Student: The target is a predicted Fe-Mo cluster-binding protein of the NifX family, from Clostridiaceae: MKICITSTQDNKDSLVDLRFGRCQYFAIYDDEAKEFDFIPNPGIKSMQGAGITAAQEIINMKIDVVITGKLGPNAMKLLKGSDIKIYSLEKATIQEAVKSFKENNLTEVTSSVPAHFGMGGRS

The starting design is a 76-residue minibinder: QEEEEEEDDELADDDDAGVFELAIDRILRRLRRKRRPIPQHILRAARRAKRAEDTDEMIAGFLRFLRYAREFMEAQ

In silico complex, binder last:
């Protein structure tokens, strides 16, 4: 199982980066190897569509789980459409994020609010 | 001085249908560099995703296009 955490830096003491599309790094935790690998986020330099770019990169890396702060509705739909589970966490290190996920202490992010609920079916 | 909040930028940047078209065109450009003709089913998936009338159809089309593009890139 591979877990991607949006990370502020490229080391295991990093904080979760609350920005999905414009996070500094992807911290890829391989649960079998018990190791982090850090990849610079290619979406950070995108003028538009940073969230879509980040989601595309994650999909291509065969990630099973994403832990991040906030993400836009289209990025969320892309990840969920690829069977990637999404969790939100704030004010934690990436190591704490992995621990909290493995202890089932995180709530999965869903697009559970129906489109017509509160929005009237717009955009 | 920070001019904008990352939260608003993240949500607004993600919500523009034009960003999917840009992503599709970037991927198509990469596929053309493989010096092999792009199969028609990939070109159809790209057009369908660009012409989608709602977000869910656009997402599904984009994911299908991504899958086809990856398979093409991995071939040979």
């Amino acid at each position: 199982m591979k877990i991607c955490i949006t990370s502020t830096q490229d080391n295991k003491d990093s904080l979760v980066d609350l920005r999905f599309g414009r996070c500094q790094y992807f911290a890829i935790y391989d649960d079998e190897a018990k190791e982090f690998d850090f990849i610079p986020n290619p979406g950070i330099k995108s003028m538009q569509g940073a969230g879509i770019t980040a989601a595309q990169e994650i999909i291509n890396m065969k990630i099973d789980v994403v832990i991040t702060g906030k993400l836009g509705p289209n990025a969320m739909k892309l990840l969920k459409g690829s069977d990637i589970k999404i969790y939100s966490l704030e004010k934690a290190t990436i190591q704490e994020a992995v621990k909290s996920f493995k202890e089932n202490n995180l709530t999965e992010v869903t697009s559970s609010v129906p489109a017509h609920f509160g929005m009237g079916g717009r955009s | 001085q920070e001019e904008e909040e990352e939260e608003d930028d993240e949500l607004a940047d993600d919500d523009d249908a034009g960003v999917f078209e840009l992503a599709i065109d970037r991927i198509l450009r990469r596929l053309r560099r493989k010096r092999r003709p792009i199969p028609q089913h990939i070109l159809r998936a790209a057009r369908r995703a660009k012409r989608a009338e709602d977000t869910d159809e656009m997402i599904a089309g984009f994911l299908r296009f991504l899958r086809y593009a990856r398979e093409f890139m991995e071939a040979q």

Where do they meet?

Tutor: Binder helices 1 and 3 cover a helical patch around target Ile52, Gln56, Asn74, Lys77 and Leu78, beside a loop bearing Gln48 and Gly49. All structures and binding outcomes here are computed, with a model scoring the interface, and none is measured. Each candidate adds mutations to the parent, the best design so far.

Student: What does Asp16→Asn/Ile59→Leu do? Binder Asp16 grazes target Gln48, and binder Ile59 rests against target Asn74, Lys77 and Leu78.

Tutor: The modelled interface deteriorates, and no reliable pose emerges. Lost charge or altered branching could be responsible; the pair cannot be separated.

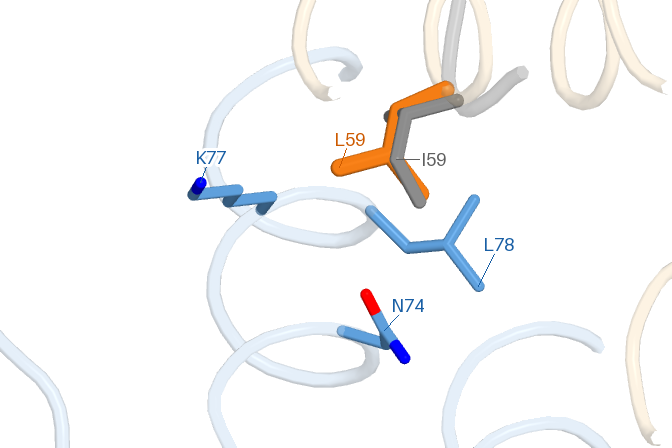
Ile59→Leu near target Asn74, Lys77 and Leu78, with the old side chain gray, the new one orange and target residues blue. Throughout, dashed lines are the polar contacts of just the one model drawn; the text counts only contacts that most of the models share.

Student: And Glu10→Thr? The glutamate touches target Phe20 and hydrogen-bonds to the target's Gly21 backbone.

Tutor: The score hardly moves. Threonine lies against target Arg19 and Phe20 without that bond, which therefore seems dispensable.

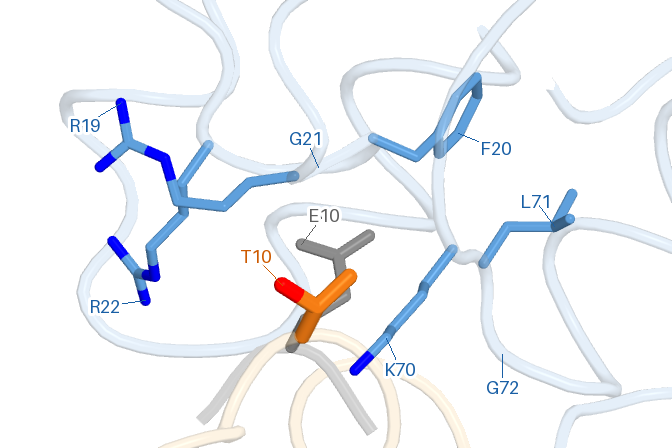
Glu10→Thr near target Arg19, Phe20 and Gly21.

Student: What about Leu11→Phe, where leucine skims target Leu71, Gly72 and Pro73?

Tutor: It ties with the parent. The ring packs against target Lys70, Leu71 and Gly72, but binder Asp14 loses a hydrogen bond to the target's Asn74 backbone, perhaps cancelling any gain.

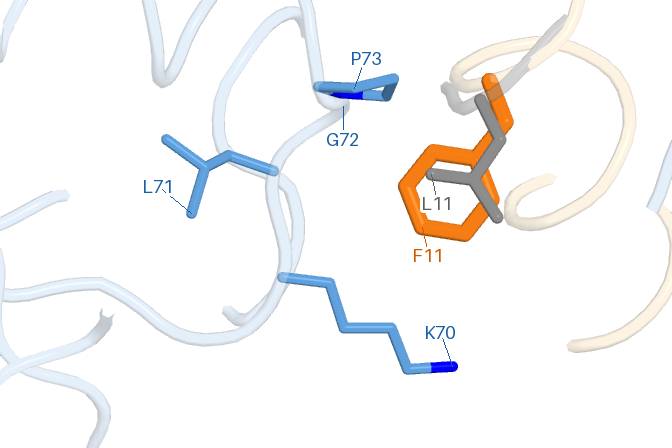
Leu11→Phe beside target Lys70, Leu71, Gly72 and Pro73.

Student: Glu6→Gly changes a loop residue with no steady target contact. Does it matter?

Tutor: Not by the score. Glycine makes no contact either. Binder Asp13 loses its salt bridge to target Arg22, and binder Asp14 its contacts with target Gly72 and Ala75, apparently at little cost.

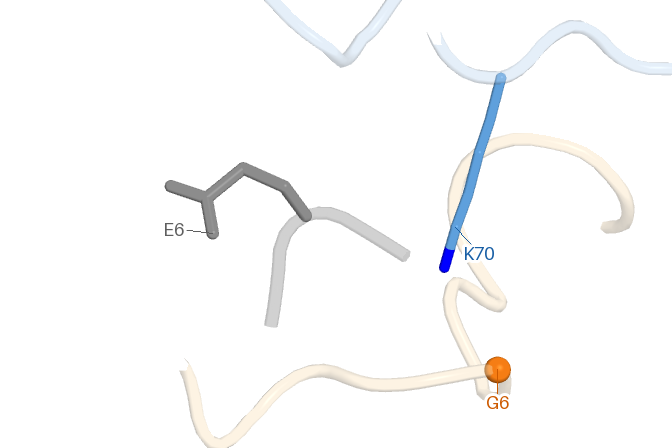
Glu6→Gly near target Lys70, with the old binder laid onto the new pose.

Student: How about Glu7→Asp/Thr55→Ser? Glu7 forms a salt bridge with target Lys70, while Thr55 brushes target Asn74 and Lys77.

Tutor: The result is level. The shorter aspartate gives up the bridge, and serine hydrogen-bonds to target Asn74 and Lys77. These changes may offset each other, or both be minor.

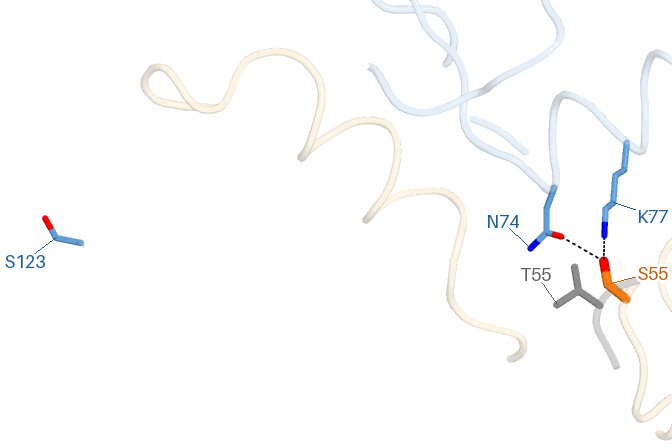
Thr55→Ser beside target Asn74 and Lys77.

Student: What does Glu6→Trp do at that contact-free loop position?

Tutor: The score stays put. The pose shifts, bringing binder Phe62 against target Gln56, but tryptophan finds no lasting partner. Tiny and bulky residues both seem tolerated here.

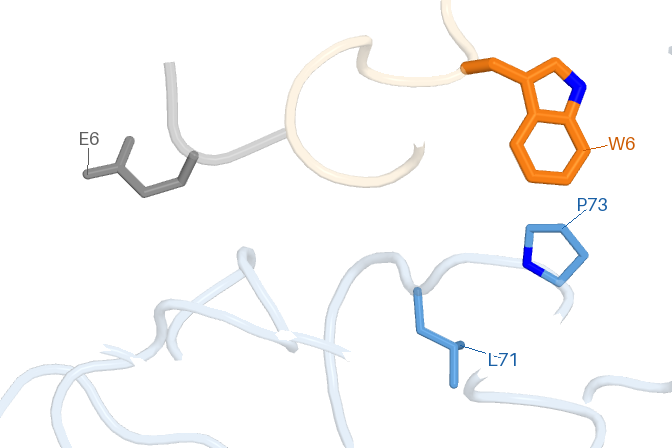
Glu6→Trp near target Leu71 and Pro73, with the old binder laid onto the new pose.

Student: Consider Val19→Ala/Phe62→Tyr/Leu63→Gln. Val19 touches target Gln48 and Gly49, Phe62 target Ile52 and Leu78, and Leu63 target Leu78 and Gly81.

Tutor: This candidate is far inferior by the score, with no trustworthy pose. Shrinking one nonpolar contact and making two others more polar plausibly spoils the hydrophobic packing, though no single mutation can be blamed.

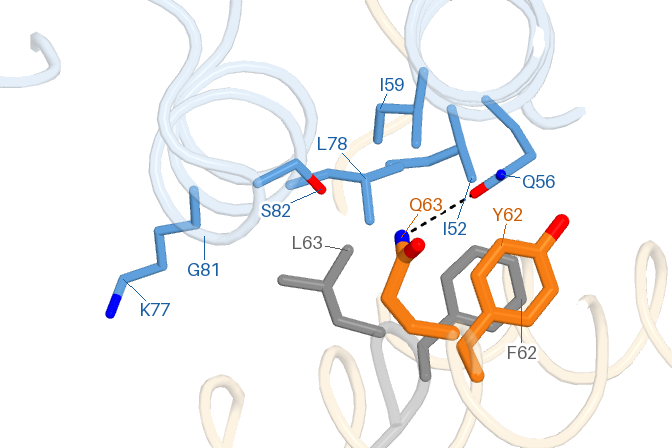
Leu63→Gln and Phe62→Tyr near target Ile52, Leu78 and Gly81.

Student: And Leu63→Asp alone, at that contact with target Leu78 and Gly81?

Tutor: The modelled interface deteriorates sharply, and the binder cannot be placed with confidence. Burying a carboxylate against a nonpolar surface strips away its water without supplying a partner, a likely explanation.

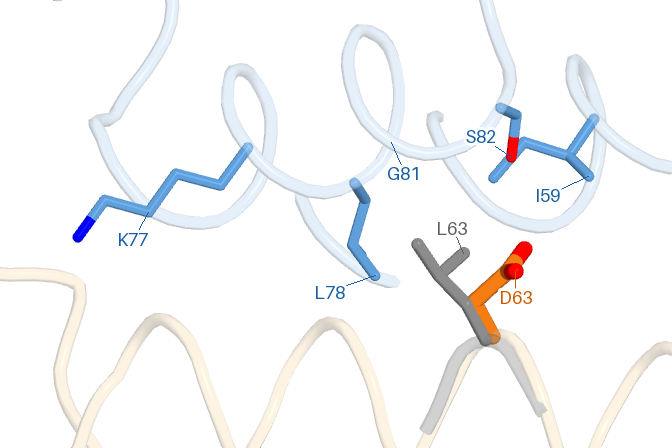
Leu63→Asp near target Leu78 and Gly81, with the variant laid onto the earlier design's pose.

Student: What happens with Phe20→Met? This binder ring sits against target Ile52, Asn74 and Leu78.

Tutor: The modelled interface improves, making this the new parent. Methionine only grazes target Ile52, but the pose shifts. Binder Asp16 now packs against target Ile52 and hydrogen-bonds to target Asn74, while binder Asp14 lets go of that asparagine. Binder Arg70 bonds to the target's Ile59 backbone. Perhaps a slimmer, flexible side chain lets the helices settle better.

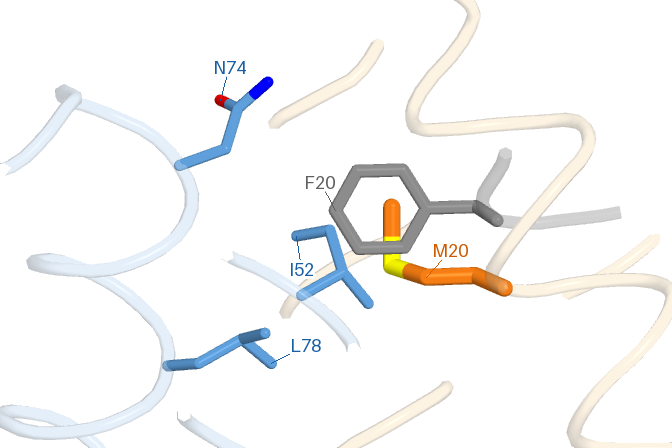
Phe20→Met near target Ile52, Asn74 and Leu78.

Student: And Gly18→Arg/Ala23→Leu? Gly18 has no steady contact, and Ala23 just reaches target Gln56.

Tutor: It is superior by the score, so both mutations carry forward. The pose shifts, and Leu23 and binder Phe62 pack against target Gln56, while Arg18 has no steady partner. Leucine may fill a gap, and arginine favors a helix more than glycine does, so either could contribute.

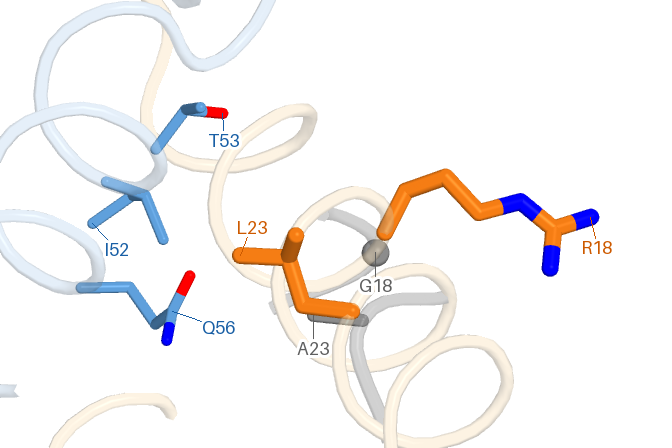
Ala23→Leu and Gly18→Arg, with target Ile52, Thr53 and Gln56.

Student: What of Asp8→Glu/Asp15→Asn? Asp8 is free of the target, and Asp15 leans on target Gln48.

Tutor: There is no real change. Glu8 stays free, and Asn15 adds a hydrogen bond to target Gln48, which may merely replace bonds to water.

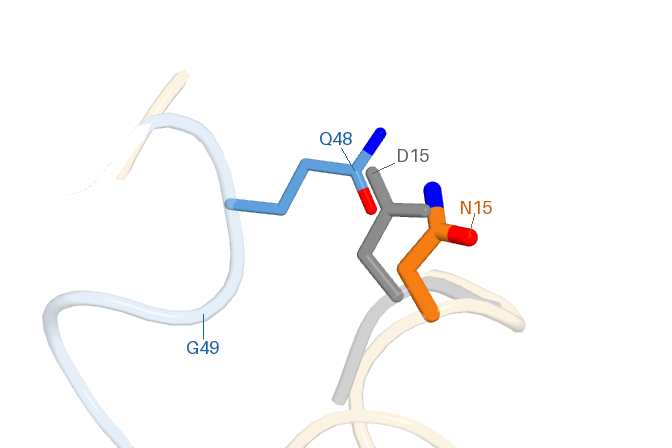
Asp15→Asn beside target Gln48 and Gly49.

Student: How does Gln1→Asn/Asp15→Ala/Glu74→Asp fare? Gln1 has no steady contact, Asp15 touches target Gln48, and Glu74 forms a salt bridge with target Lys62.

Tutor: The modelled interface improves, and this becomes the parent. The pose shifts, yet Asn1 remains free and Ala15 and Asp74 keep the same partners. The contacts don't explain the gain.

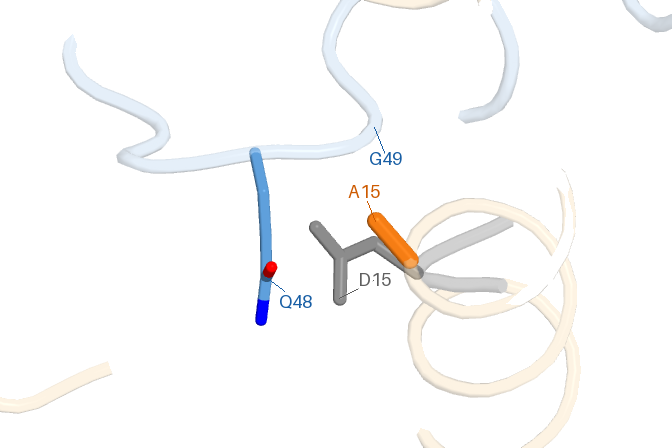
Asp15→Ala beside target Gln48 and Gly49.

Student: What about Glu4→Asp/Val19→Thr? Glu4 makes no lasting contact, and Val19 now lies against target Gly49 and Ile52.

Tutor: It matches the parent. Asp4 stays unengaged, while threonine, shaped much like valine, keeps the packing and hydrogen-bonds to the target's Gln48 backbone.

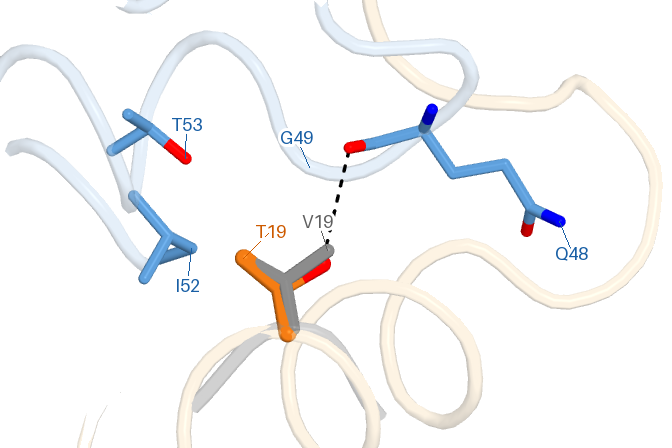
Val19→Thr near target Gln48, Gly49 and Ile52.

Student: Asp9→Pro/Asp14→Arg/Met73→Arg changes residues that currently have no steady target contact. What follows?

Tutor: The score is essentially unchanged. Only Arg73 finds a partner, hydrogen-bonding to target Asn60. These positions seem peripheral, since even a charge reversal is tolerated.

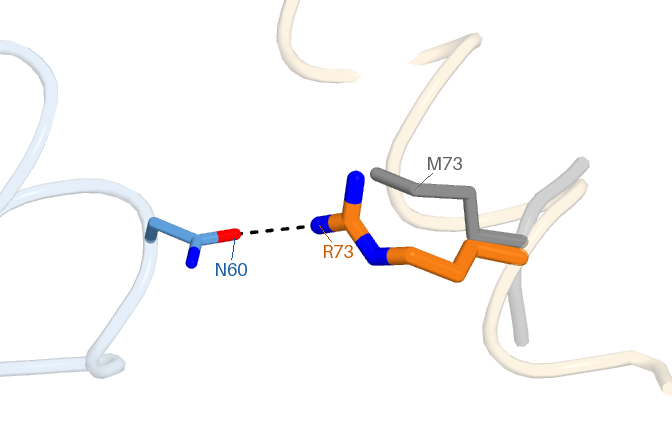
Met73→Arg beside target Asn60.

Student: And Ile27→Ala/Asp56→Glu/Phe62→Met? Ile27 brushes target Gln56, Asp56 forms a salt bridge with target Lys77, and Phe62 spans target Gln56 and Leu78.

Tutor: The modelled interface deteriorates badly. Ala27 still brushes target Gln56, but Glu56 loses the bridge and Met62 keeps only target Leu78. The pose shifts, pulling binder Ala15 off target Gln48 and binder Asp16 off target Ile52, despite new contacts nearby. The ring and the bridge may both help seat the binder, but neither is tested alone.

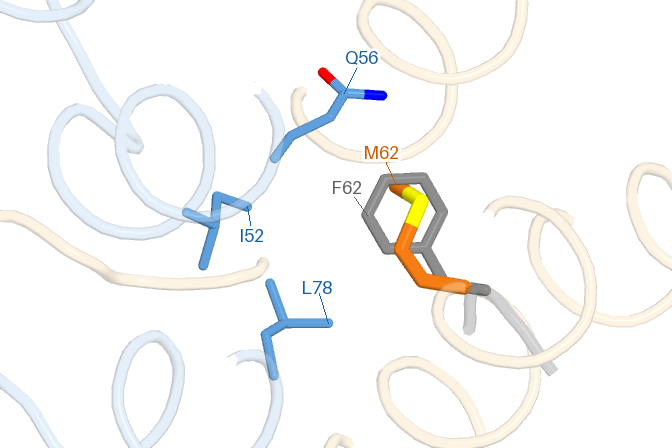
Phe62→Met near target Ile52, Gln56 and Leu78.

Student: What does Val19→Thr do by itself, against target Gly49 and Ile52?

Tutor: It scores about the same as the parent. The packing stays and the bond to the target's Gln48 backbone returns, perhaps just repaying the cost of taking the hydroxyl out of water.

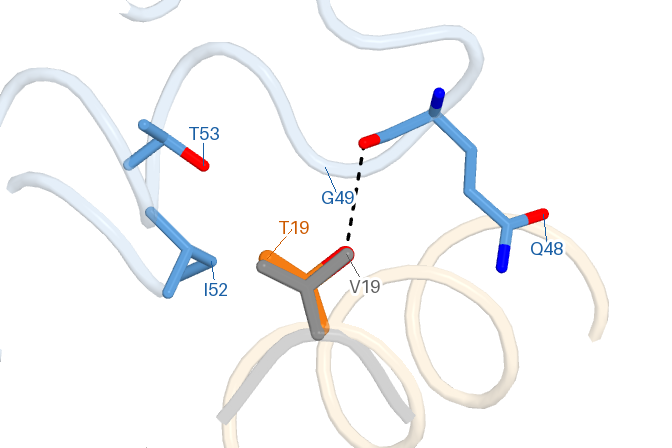
Val19→Thr alone, near target Gln48, Gly49 and Ile52.

Student: How about Asn1→Asp/Met20→Gly/Leu63→Phe? Asn1 is free, Met20 grazes target Ile52, and Leu63 covers target Leu78 and Gly81.

Tutor: By the score it is greatly inferior, and no dependable pose appears. Glycine could loosen helix 1, or phenylalanine could crowd target Gly81; their effects are entangled.

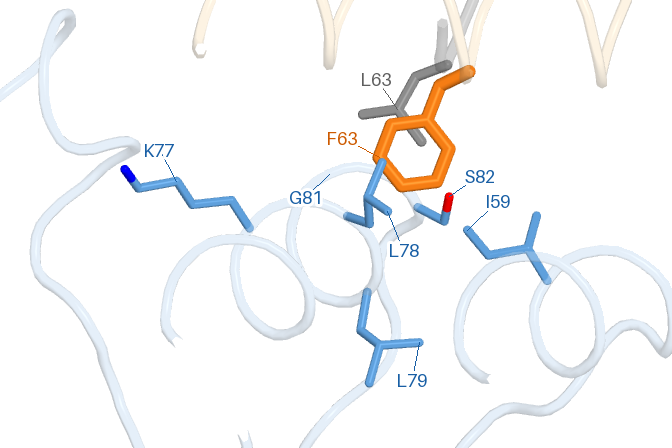
Leu63→Phe near target Leu78 and Gly81, with the variant laid onto the earlier design's pose.

Student: And Leu11→Gly/Ala15→Asp/Val19→Thr? Leu11 now has no steady contact, Ala15 touches target Gln48, and Val19 target Gly49 and Ile52.

Tutor: It comes out even, though the pose shifts. Gly11 is unengaged, Asp15 keeps target Gln48, and Thr19 behaves as before. Restoring aspartate has no evident cost here, which cautions against crediting Ala15 for the earlier gain.

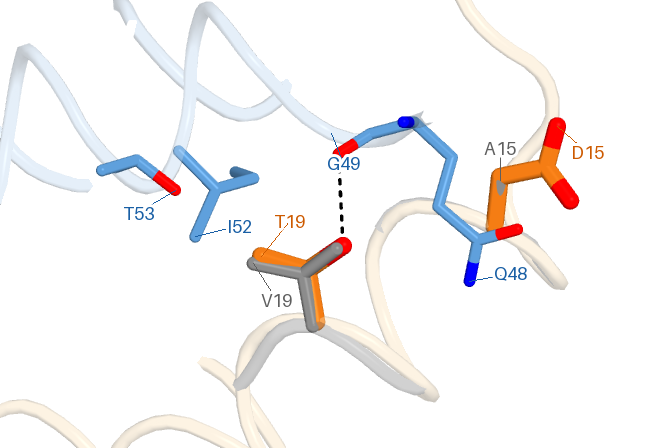
Val19→Thr and Ala15→Asp near target Gln48, Gly49 and Ile52.

Student: What about Arg70→Gln? The arginine hydrogen-bonds to the target's Ile59 backbone and rests on target Lys62.

Tutor: The score holds steady. Glutamine only skims target Asn60 and Lys62, so arginine's bond appears optional.

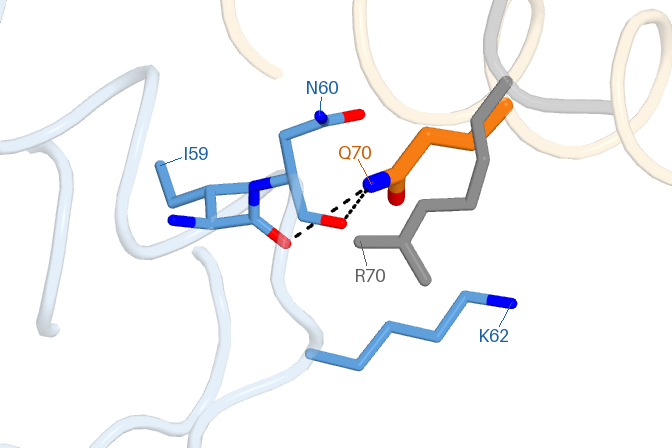
Arg70→Gln near target Ile59, Asn60 and Lys62.

Student: Which design is best overall?

Tutor: The current parent, carrying Gln1→Asn/Asp15→Ala/Gly18→Arg/Phe20→Met/Ala23→Leu/Glu74→Asp: NEEEEEEDDELADDADARVMELLIDRILRRLRRKRRPIPQHILRAARRAKRAEDTDEMIAGFLRFLRYAREFMDAQ

It is far superior to the start by the score. Its interface is confidently predicted, and there Arg18 also hydrogen-bonds to target Gln48.

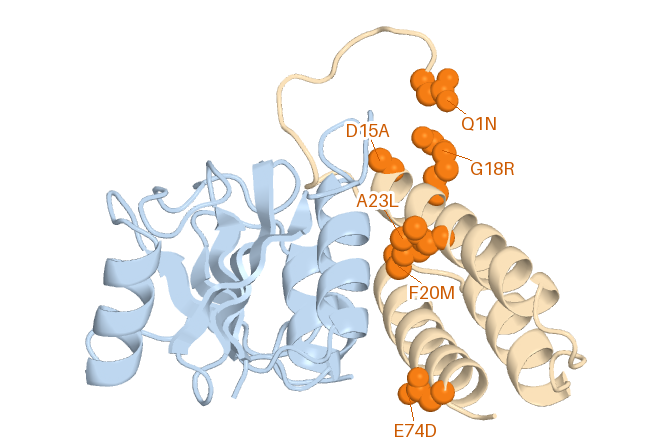
The final complex, with the target pale blue, the binder pale orange and side chains that differ from the start as orange spheres.

Student: So what does this target want from a binder?

Tutor: The predictions favor a nonpolar helix 3 face over target Leu78 and Gln56, made of binder Ile59, Phe62, Leu63 and Leu66. Around it, binder Asp56 and Asp74 pair with target Lys77 and Lys62, though neither bridge is tested in isolation.

On helix 1, they favor flexible methionine over phenylalanine at 20, leucine at 23 against target Gln56 (introduced together with Arg18), and valine or threonine at 19. Binder Asp13 and Asp16 supply hydrogen bonds to target Asn74.

They argue most directly against a negative charge at binder position 63, and more tentatively against reshaping 59 or 62, or putting glycine at 20. Changes in the binder's opening loop and extra hydrogen bonds at the rim show little predicted benefit.